Designing a minibinder against ribonuclease VapC

Target, ribonuclease VapC from a Geodermatophilaceae bacterium: MTRVLLDANVFLHAIGSDAVLRPACRRVLSMVEAGELVGEASALIVDEIVHVRNRRLGDRQQAVADGTAAAALCLLHPVAQEDVEAAMGLFVEAPRLQMRDAIHAAVARRYGLSVVLSRDRGFDGIPGLRRVDPADVEAIAALVAGSG

Starting binder, 76 residues: MKKEQRERLKKALVERGVEEPVEDVLFVLLMYYIAWKASKVFSSEEELIKRLAKSLNMSEELVKKLFKAVKEILSE

Predicted starting complex, target first:
Amino acid sequence: MTRVLLDANVFLHAIGSDAVLRPACRRVLSMVEAGELVGEASALIVDEIVHVRNRRLGDRQQAVADGTAAAALCLLHPVAQEDVEAAMGLFVEAPRLQMRDAIHAAVARRYGLSVVLSRDRGFDGIPGLRRVDPADVEAIAALVAGSG
Amino acid sequence: MKKEQRERLKKALVERGVEEPVEDVLFVLLMYYIAWKASKVFSSEEELIKRLAKSLNMSEELVKKLFKAVKEILSE
Repeated sequence: MTRVLLDANVFLHAIGSDAVLRPACRRVLSMVEAGELVGEASALIVDEIVHVRNRRLGDRQQAVADGTAAAALCLLHPVAQEDVEAAMGLFVEAPRLQMRDAIHAAVARRYGLSVVLSRDRGFDGIPGLRRVDPADVEAIAALVAGSG
Repeated sequence: MKKEQRERLKKALVERGVEEPVEDVLFVLLMYYIAWKASKVFSSEEELIKRLAKSLNMSEELVKKLFKAVKEILSE
């Protein structure tokens, strides 16, 4: 099955209000839940999800519930010191890449992932990774069909 | 969950009076179910029901019925 890196925004859009991204990200997460894609992520996405949800809701318990659901839905990889060091190198060389996303990219590469599902063009140009927009129905279908 | 389980859940929601896009309601129910199964993040099922009712803008009575259906179908 095709293995994909999920950034935190896939989950955040799935529980957000964007008319295009919410249904797109819900479809992707349903495919992960059904086993049609192998959804993987760095453990740092839980920190990002909990932080954003707590800021939006002012409800720490609900923010943790949201992060817990995301953590249980995908395969989480630890973030090691070597990932942070590799991420700093990526961050210096990729001016559109945020440091958090550089960590996600570093973890993805260390665990042999070649695809990241994200709308963030900051992932473009990272050696060894191809960014696929979760709203690109044809590209997502091609990933699912390539499972096997 | 399997496609059969998903279709059974959609039917169960419609039968219990869900009029919103059924798939949106199911997504929220599943996120709460997954969190509940994964950890002790909710102190009780009653707390989960209160939060879920608020999230879906539905009565606790209705949500309790919906969540019971989710638990039964996904535990098979």

The site is a mostly helical surface where the target's A14, L29, A65 and A69 lie among polar residues such as R26, E33, D59, Q61 and Q62. The binder meets it mainly with helix 2, the following loop and helix 3. Every structure and binding effect here is predicted by computation, not measured. Each step mutates the running best and is compared with it.

Q: How would I34Y+A38L change the interaction with the target?

A: It is predicted to change little, so the starting design stays. On helix 2, Y34 trades contact with the target's A69 for A72, L73 and a hydrogen bond to E33, while L38 rests against A72. The binder's M1 loses its hydrogen bond and D24 a salt bridge, perhaps cancelling those gains.

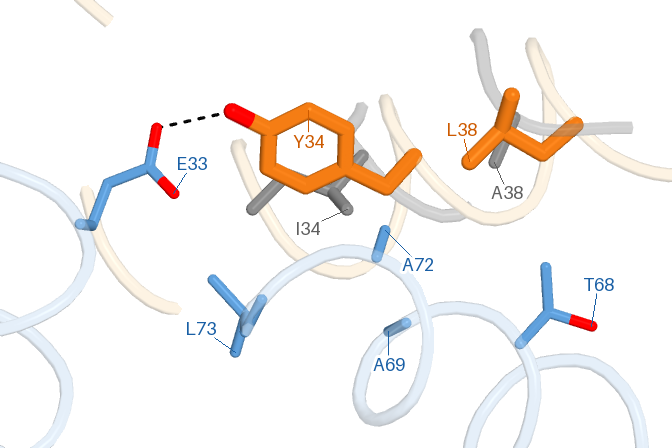
I34Y+A38L near the target's E33, A69, A72 and L73, with old side chains gray, new ones orange and target residues blue. Here and below, any dashes link polar atoms that lie close in one sampled model; the description keeps to bonds found in a majority of the models.

Q: Is E47D+V63A harmful or helpful?

A: Helpful, by prediction, and both mutations carry forward. On helix 3, the shorter D47 hydrogen-bonds to the target's Q61, which E47 only grazed. Position 63, on helix 4, has no lasting target contact either way. The new bond is a plausible cause, though neither mutation is tested alone.

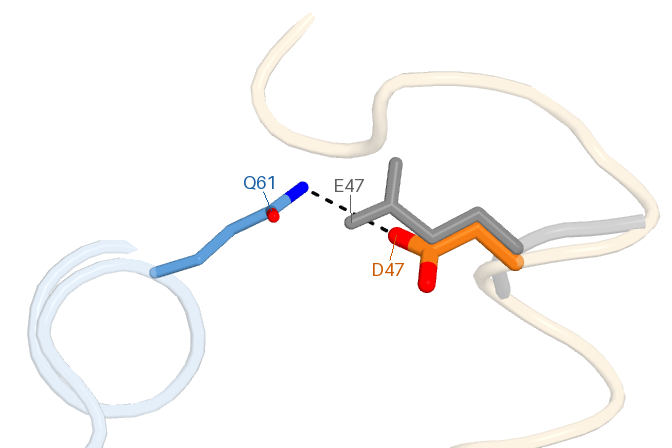
E47D beside the target's Q61.

Q: Does M1L+S39N make this binder stickier to the target?

A: No, less sticky in the model. L1 keeps methionine's contacts with the target's E33, and loop residue N39 gives up only a faint touch on T68. The binder's A35 leaves the target's A69 while M31 gains I15. These shifts do not clearly explain the decline.

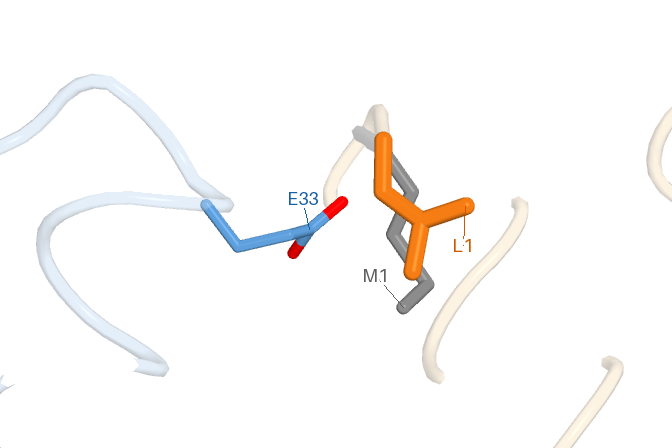
M1L beside the target's E33.

Q: Can the M1H+V28W+Y32M+S43T variant out-bind the running best?

A: No, it is predicted to fall far short. H1 lets go of the target's E33, although the binder's K2 picks up a bond there. M32 lacks the hydroxyl for tyrosine's hydrogen bond to the target's Q62, and bulky W28 and loop residue T43 only skim the surface. No single culprit is isolated.

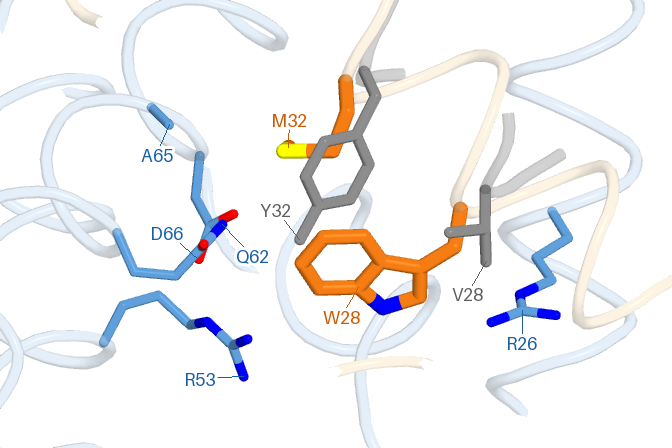
V28W+Y32M near the target's R26, R53, Q62 and D66.

Q: Tighter or looser binding after Y32T+V41S?

A: Looser, as computed. T32 no longer reaches the target's Q62. In the loop, S41 hydrogen-bonds to the target's T68 but loses valine's contact with V64 and backbone bond to Q61. The binder's D47 also releases Q61, suggesting that the loop helps seat helix 3.

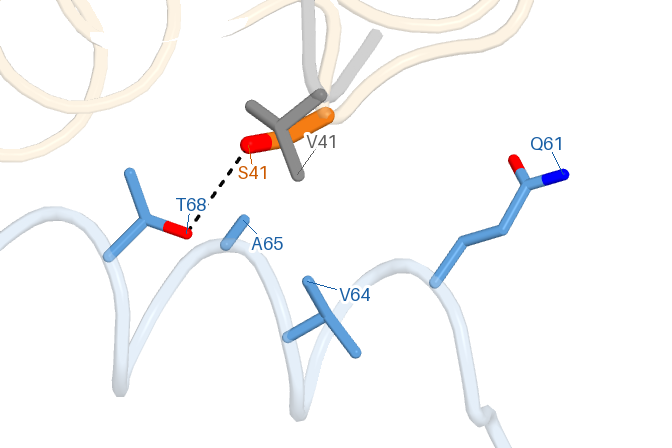
V41S among the target's Q61, V64, A65 and T68.

Q: How does A35H+V41H+F42T+S43H look for binding?

A: Poor; predicted binding deteriorates. The larger H35 meets the target's A65 instead of T68 and A69. Loop residues H41, T42 and H43 make no lasting contact, so these polar replacements probably forfeit the nonpolar cover over the target's V64 and A65.

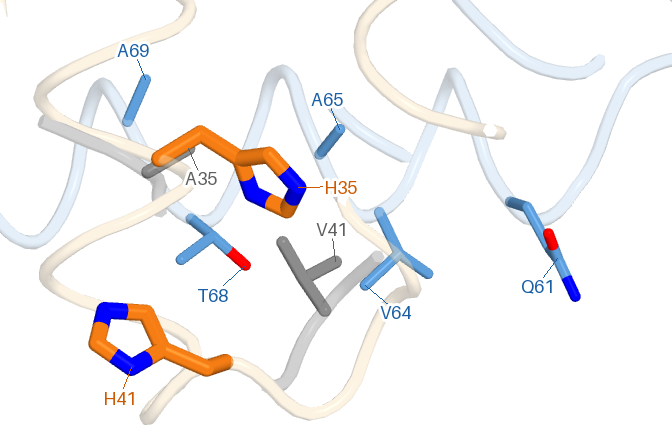
A35H+V41H near the target's V64, A65, T68 and A69.

Q: How would D24N+I34M+A35S+R51F change the interaction with the target?

A: It is expected to weaken it greatly. Neutral N24 replaces a salt bridge to the target's R26 with a backbone hydrogen bond, and F51 loses the salt bridge to D59 and hydrogen bonds to Q61 and Q62. M34 shifts from the target's A69 to A72, while S35 bonds to the backbone of A65. The lost charge pairs may outweigh such gains.

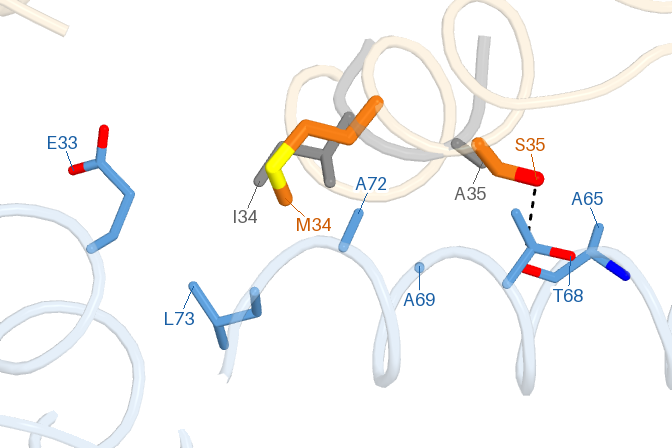
A35S+I34M near the target's A65, T68, A69 and A72.

Q: Is M1K+R51L harmful or helpful?

A: Harmful, the model suggests. K1 leaves the target's E33, though the binder's K2 takes over there. L51 lies against the target's Q62 but cannot reproduce arginine's salt bridge and hydrogen bonds. Like F51, it seems ill suited to this polar patch, but neither is tested alone.

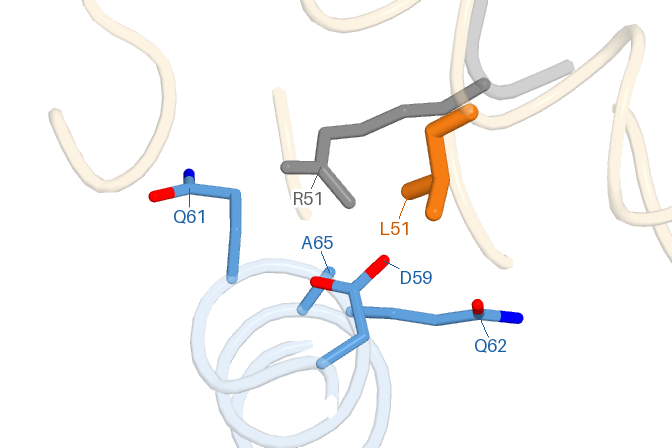
R51L near the target's D59, Q61 and Q62.

Q: Does R6M+F27I+I34M+A35L make this binder stickier to the target?

A: No, far less sticky by prediction, and the binder cannot be placed reliably, so its new contacts are unknown. Beforehand, R6 only brushes the target's S30, F27 nestles against A14, R26 and L29, and I34 and A35 meet A69. Removing the ring at 27 or crowding position 35 might spoil the fit.

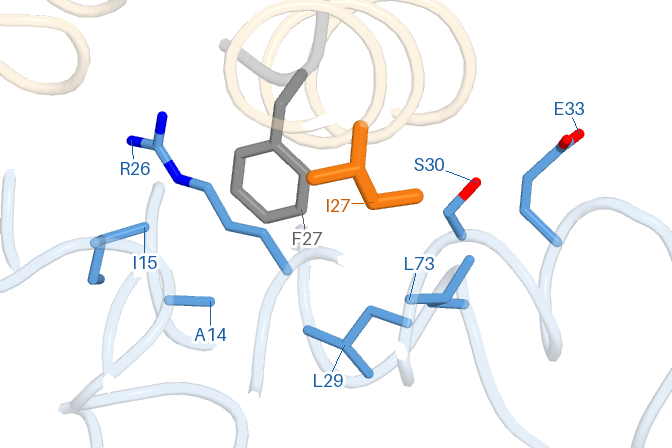
F27I with the target's A14, R26 and L29.

Q: Can the I34L+A38V+F42I+D47E variant out-bind the running best?

A: No, it falls short in the model. L34 adds the target's A72 and L73, and V38 meets T68. However, I42 makes only glancing contact with the target's A65, and both E47 and the binder's V41 lack the earlier hydrogen bonds to Q61. Losses around the loop may outweigh the extra helix contacts.

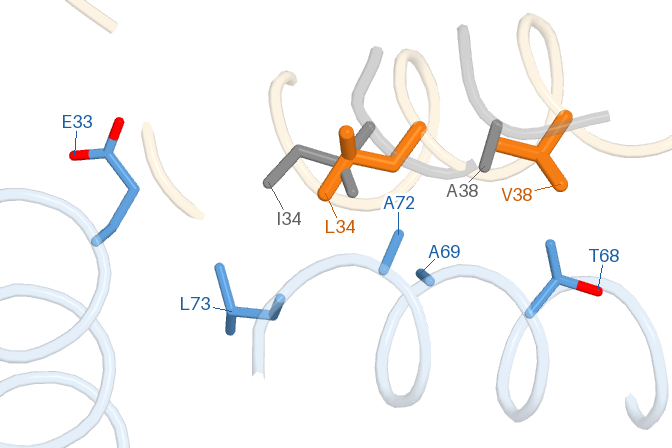
I34L+A38V near the target's T68, A69, A72 and L73.

Q: Tighter or looser binding after I34N?

A: Much looser, as predicted. Isoleucine sits against the target's A69, whereas asparagine only grazes E33, A72 and L73. The binder's M1 and V41 lose their backbone hydrogen bonds too. This lone mutation suggests that a small polar amide is a poor match for the greasy surface facing position 34.

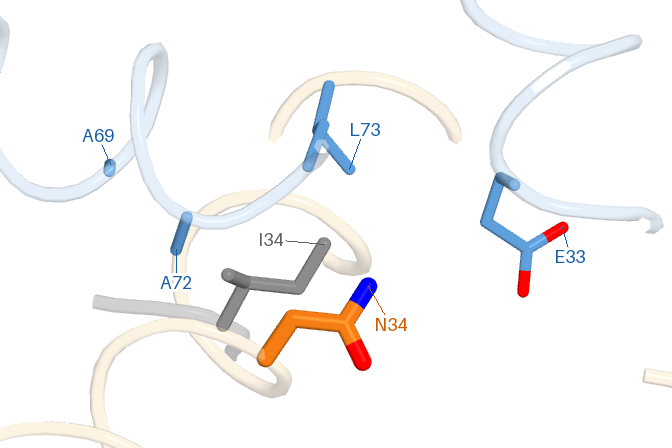
I34N near the target's E33, A69, A72 and L73.

Q: How does V28I+Y32D+V41A+S55D look for binding?

A: Very poor; computed binding deteriorates sharply. I28 gains contact with the target's R26, and D55 faintly touches R22. But the shortened D32 and A41 lose their hold on the target, and the binder's D47 and R51 stop hydrogen-bonding to Q61. Again, a change at 41 accompanies a looser grip by helix 3.

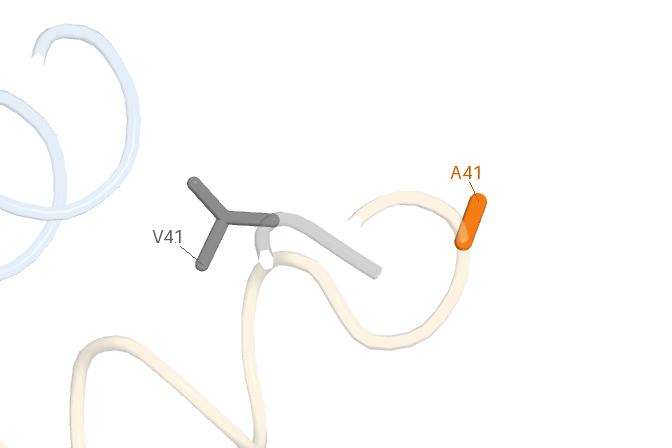
V41A, with the old binder laid onto the new pose and no target residue close enough to draw.

Q: How would M31F+Y32F+K40D+S75G change the interaction with the target?

A: It is predicted to strengthen it, and all four mutations carry forward. M31 meets only the target's A69, whereas F31 spreads across I15, D66, A69 and L73. F32 gives up the hydrogen bond to the target's Q62, and positions 40 and 75 stay off the interface. The ring at 31 filling a largely nonpolar hollow is the likeliest explanation, though it is not isolated.

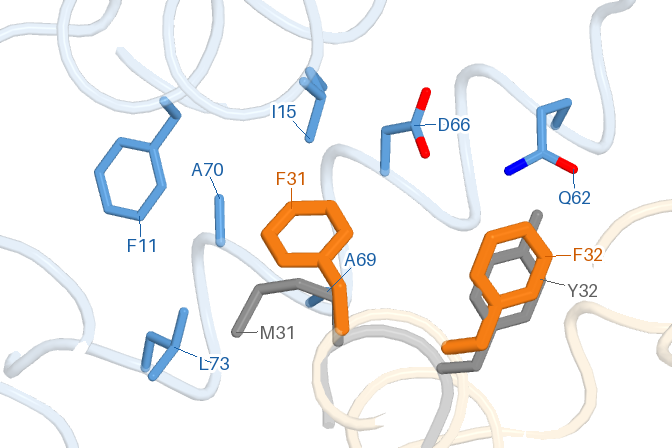
M31F+Y32F near the target's I15, Q62, D66, A69 and L73.

Q: Is F42Y harmful or helpful?

A: Helpful, according to the prediction, and it joins the running best. The ring stays against the target's A65, and tyrosine adds a hydrogen bond to Q62, presumably through its hydroxyl. The binder's R51 loses its own bond to Q62, but the exchange appears worthwhile.

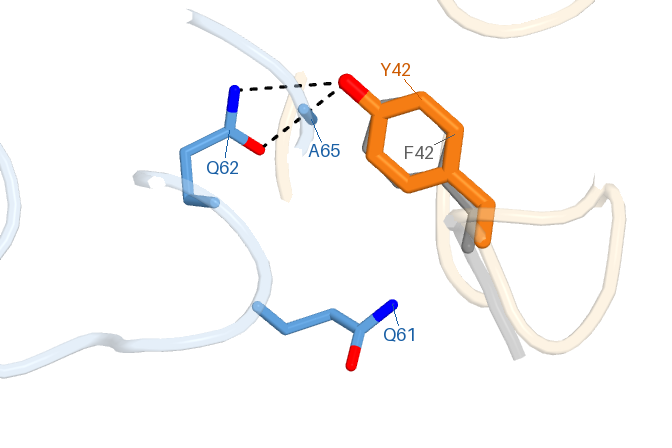
F42Y beside the target's Q61, Q62 and A65.

Q: Does D24E+F31D+A38M+V41T make this binder stickier to the target?

A: No, it is modelled as less sticky, and it sits in a different pose. E24 loses the target's R26, D31 pairs with S17 and R56, M38 meets H51, V52 and R55, and T41 reaches H13 and R119. F31 had settled against the target's F11, I15, D66, A69 and A70, so a negative charge there may help drive the move.

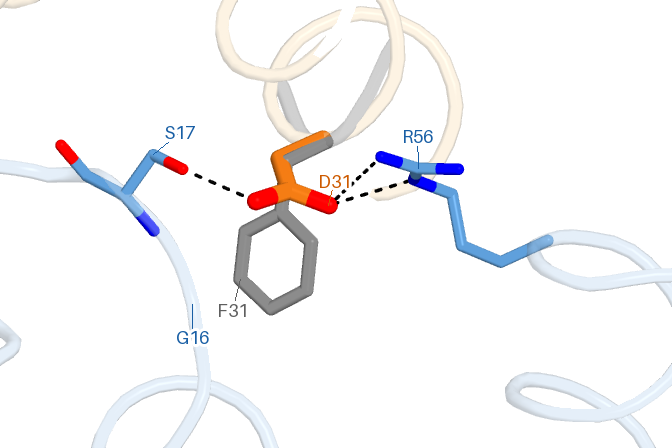
F31D near the target's G16, S17 and R56, with the old binder laid onto the new pose.

Q: Can the F27Y+F31L variant out-bind the running best?

A: No, it is computed to fall far short. Y27 keeps the target's A14 and R26 and swaps L29 for I15. L31 only brushes the target's I15 and A69, suggesting that leucine is too small to replace the ring, although Y27 may share the blame.

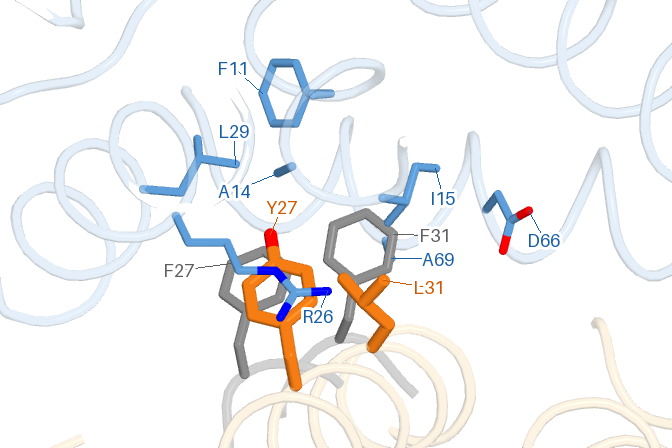
F27Y+F31L near the target's F11, A14, I15, R26, L29 and A69.

The best design overall carries M31F+Y32F+K40D+F42Y+E47D+V63A+S75G. It is predicted to bind far better than the start, with a confidently modelled interface.

Final binder: MKKEQRERLKKALVERGVEEPVEDVLFVLLFFYIAWKASDVYSSEEDLIKRLAKSLNMSEELAKKLFKAVKEILGE

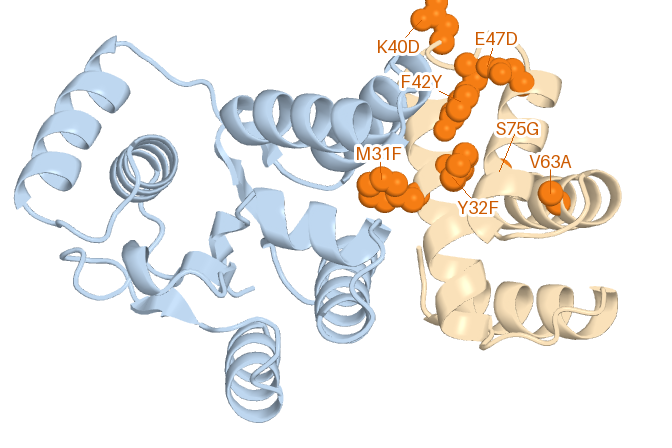
The final complex, with the target pale blue, the binder pale orange and side chains that differ from the start as orange spheres.

For this target, the predictions favor a nonpolar face on helix 2: phenylalanines at 27 and 31 over the target's F11, A14, I15 and L29, a hydrophobic residue such as isoleucine at 34, and a small alanine at 35 against A69. In the binder's loop, they favor valine at 41 against the target's V64 and A65, and tyrosine at 42 bonding to Q62.

At the edges, the favored design pairs binder D24 with target R26, R51 with D59, and M1 with E33. It also keeps aspartate at 47, although its bond to the target's Q61 is not a firm feature of the final model. The predictions argue against asparagine at 34 and, less certainly because the mutations come in groups, against shrinking the rings at 27, 31, 32 or 42, small or polar replacements at 41, and nonpolar residues at 51.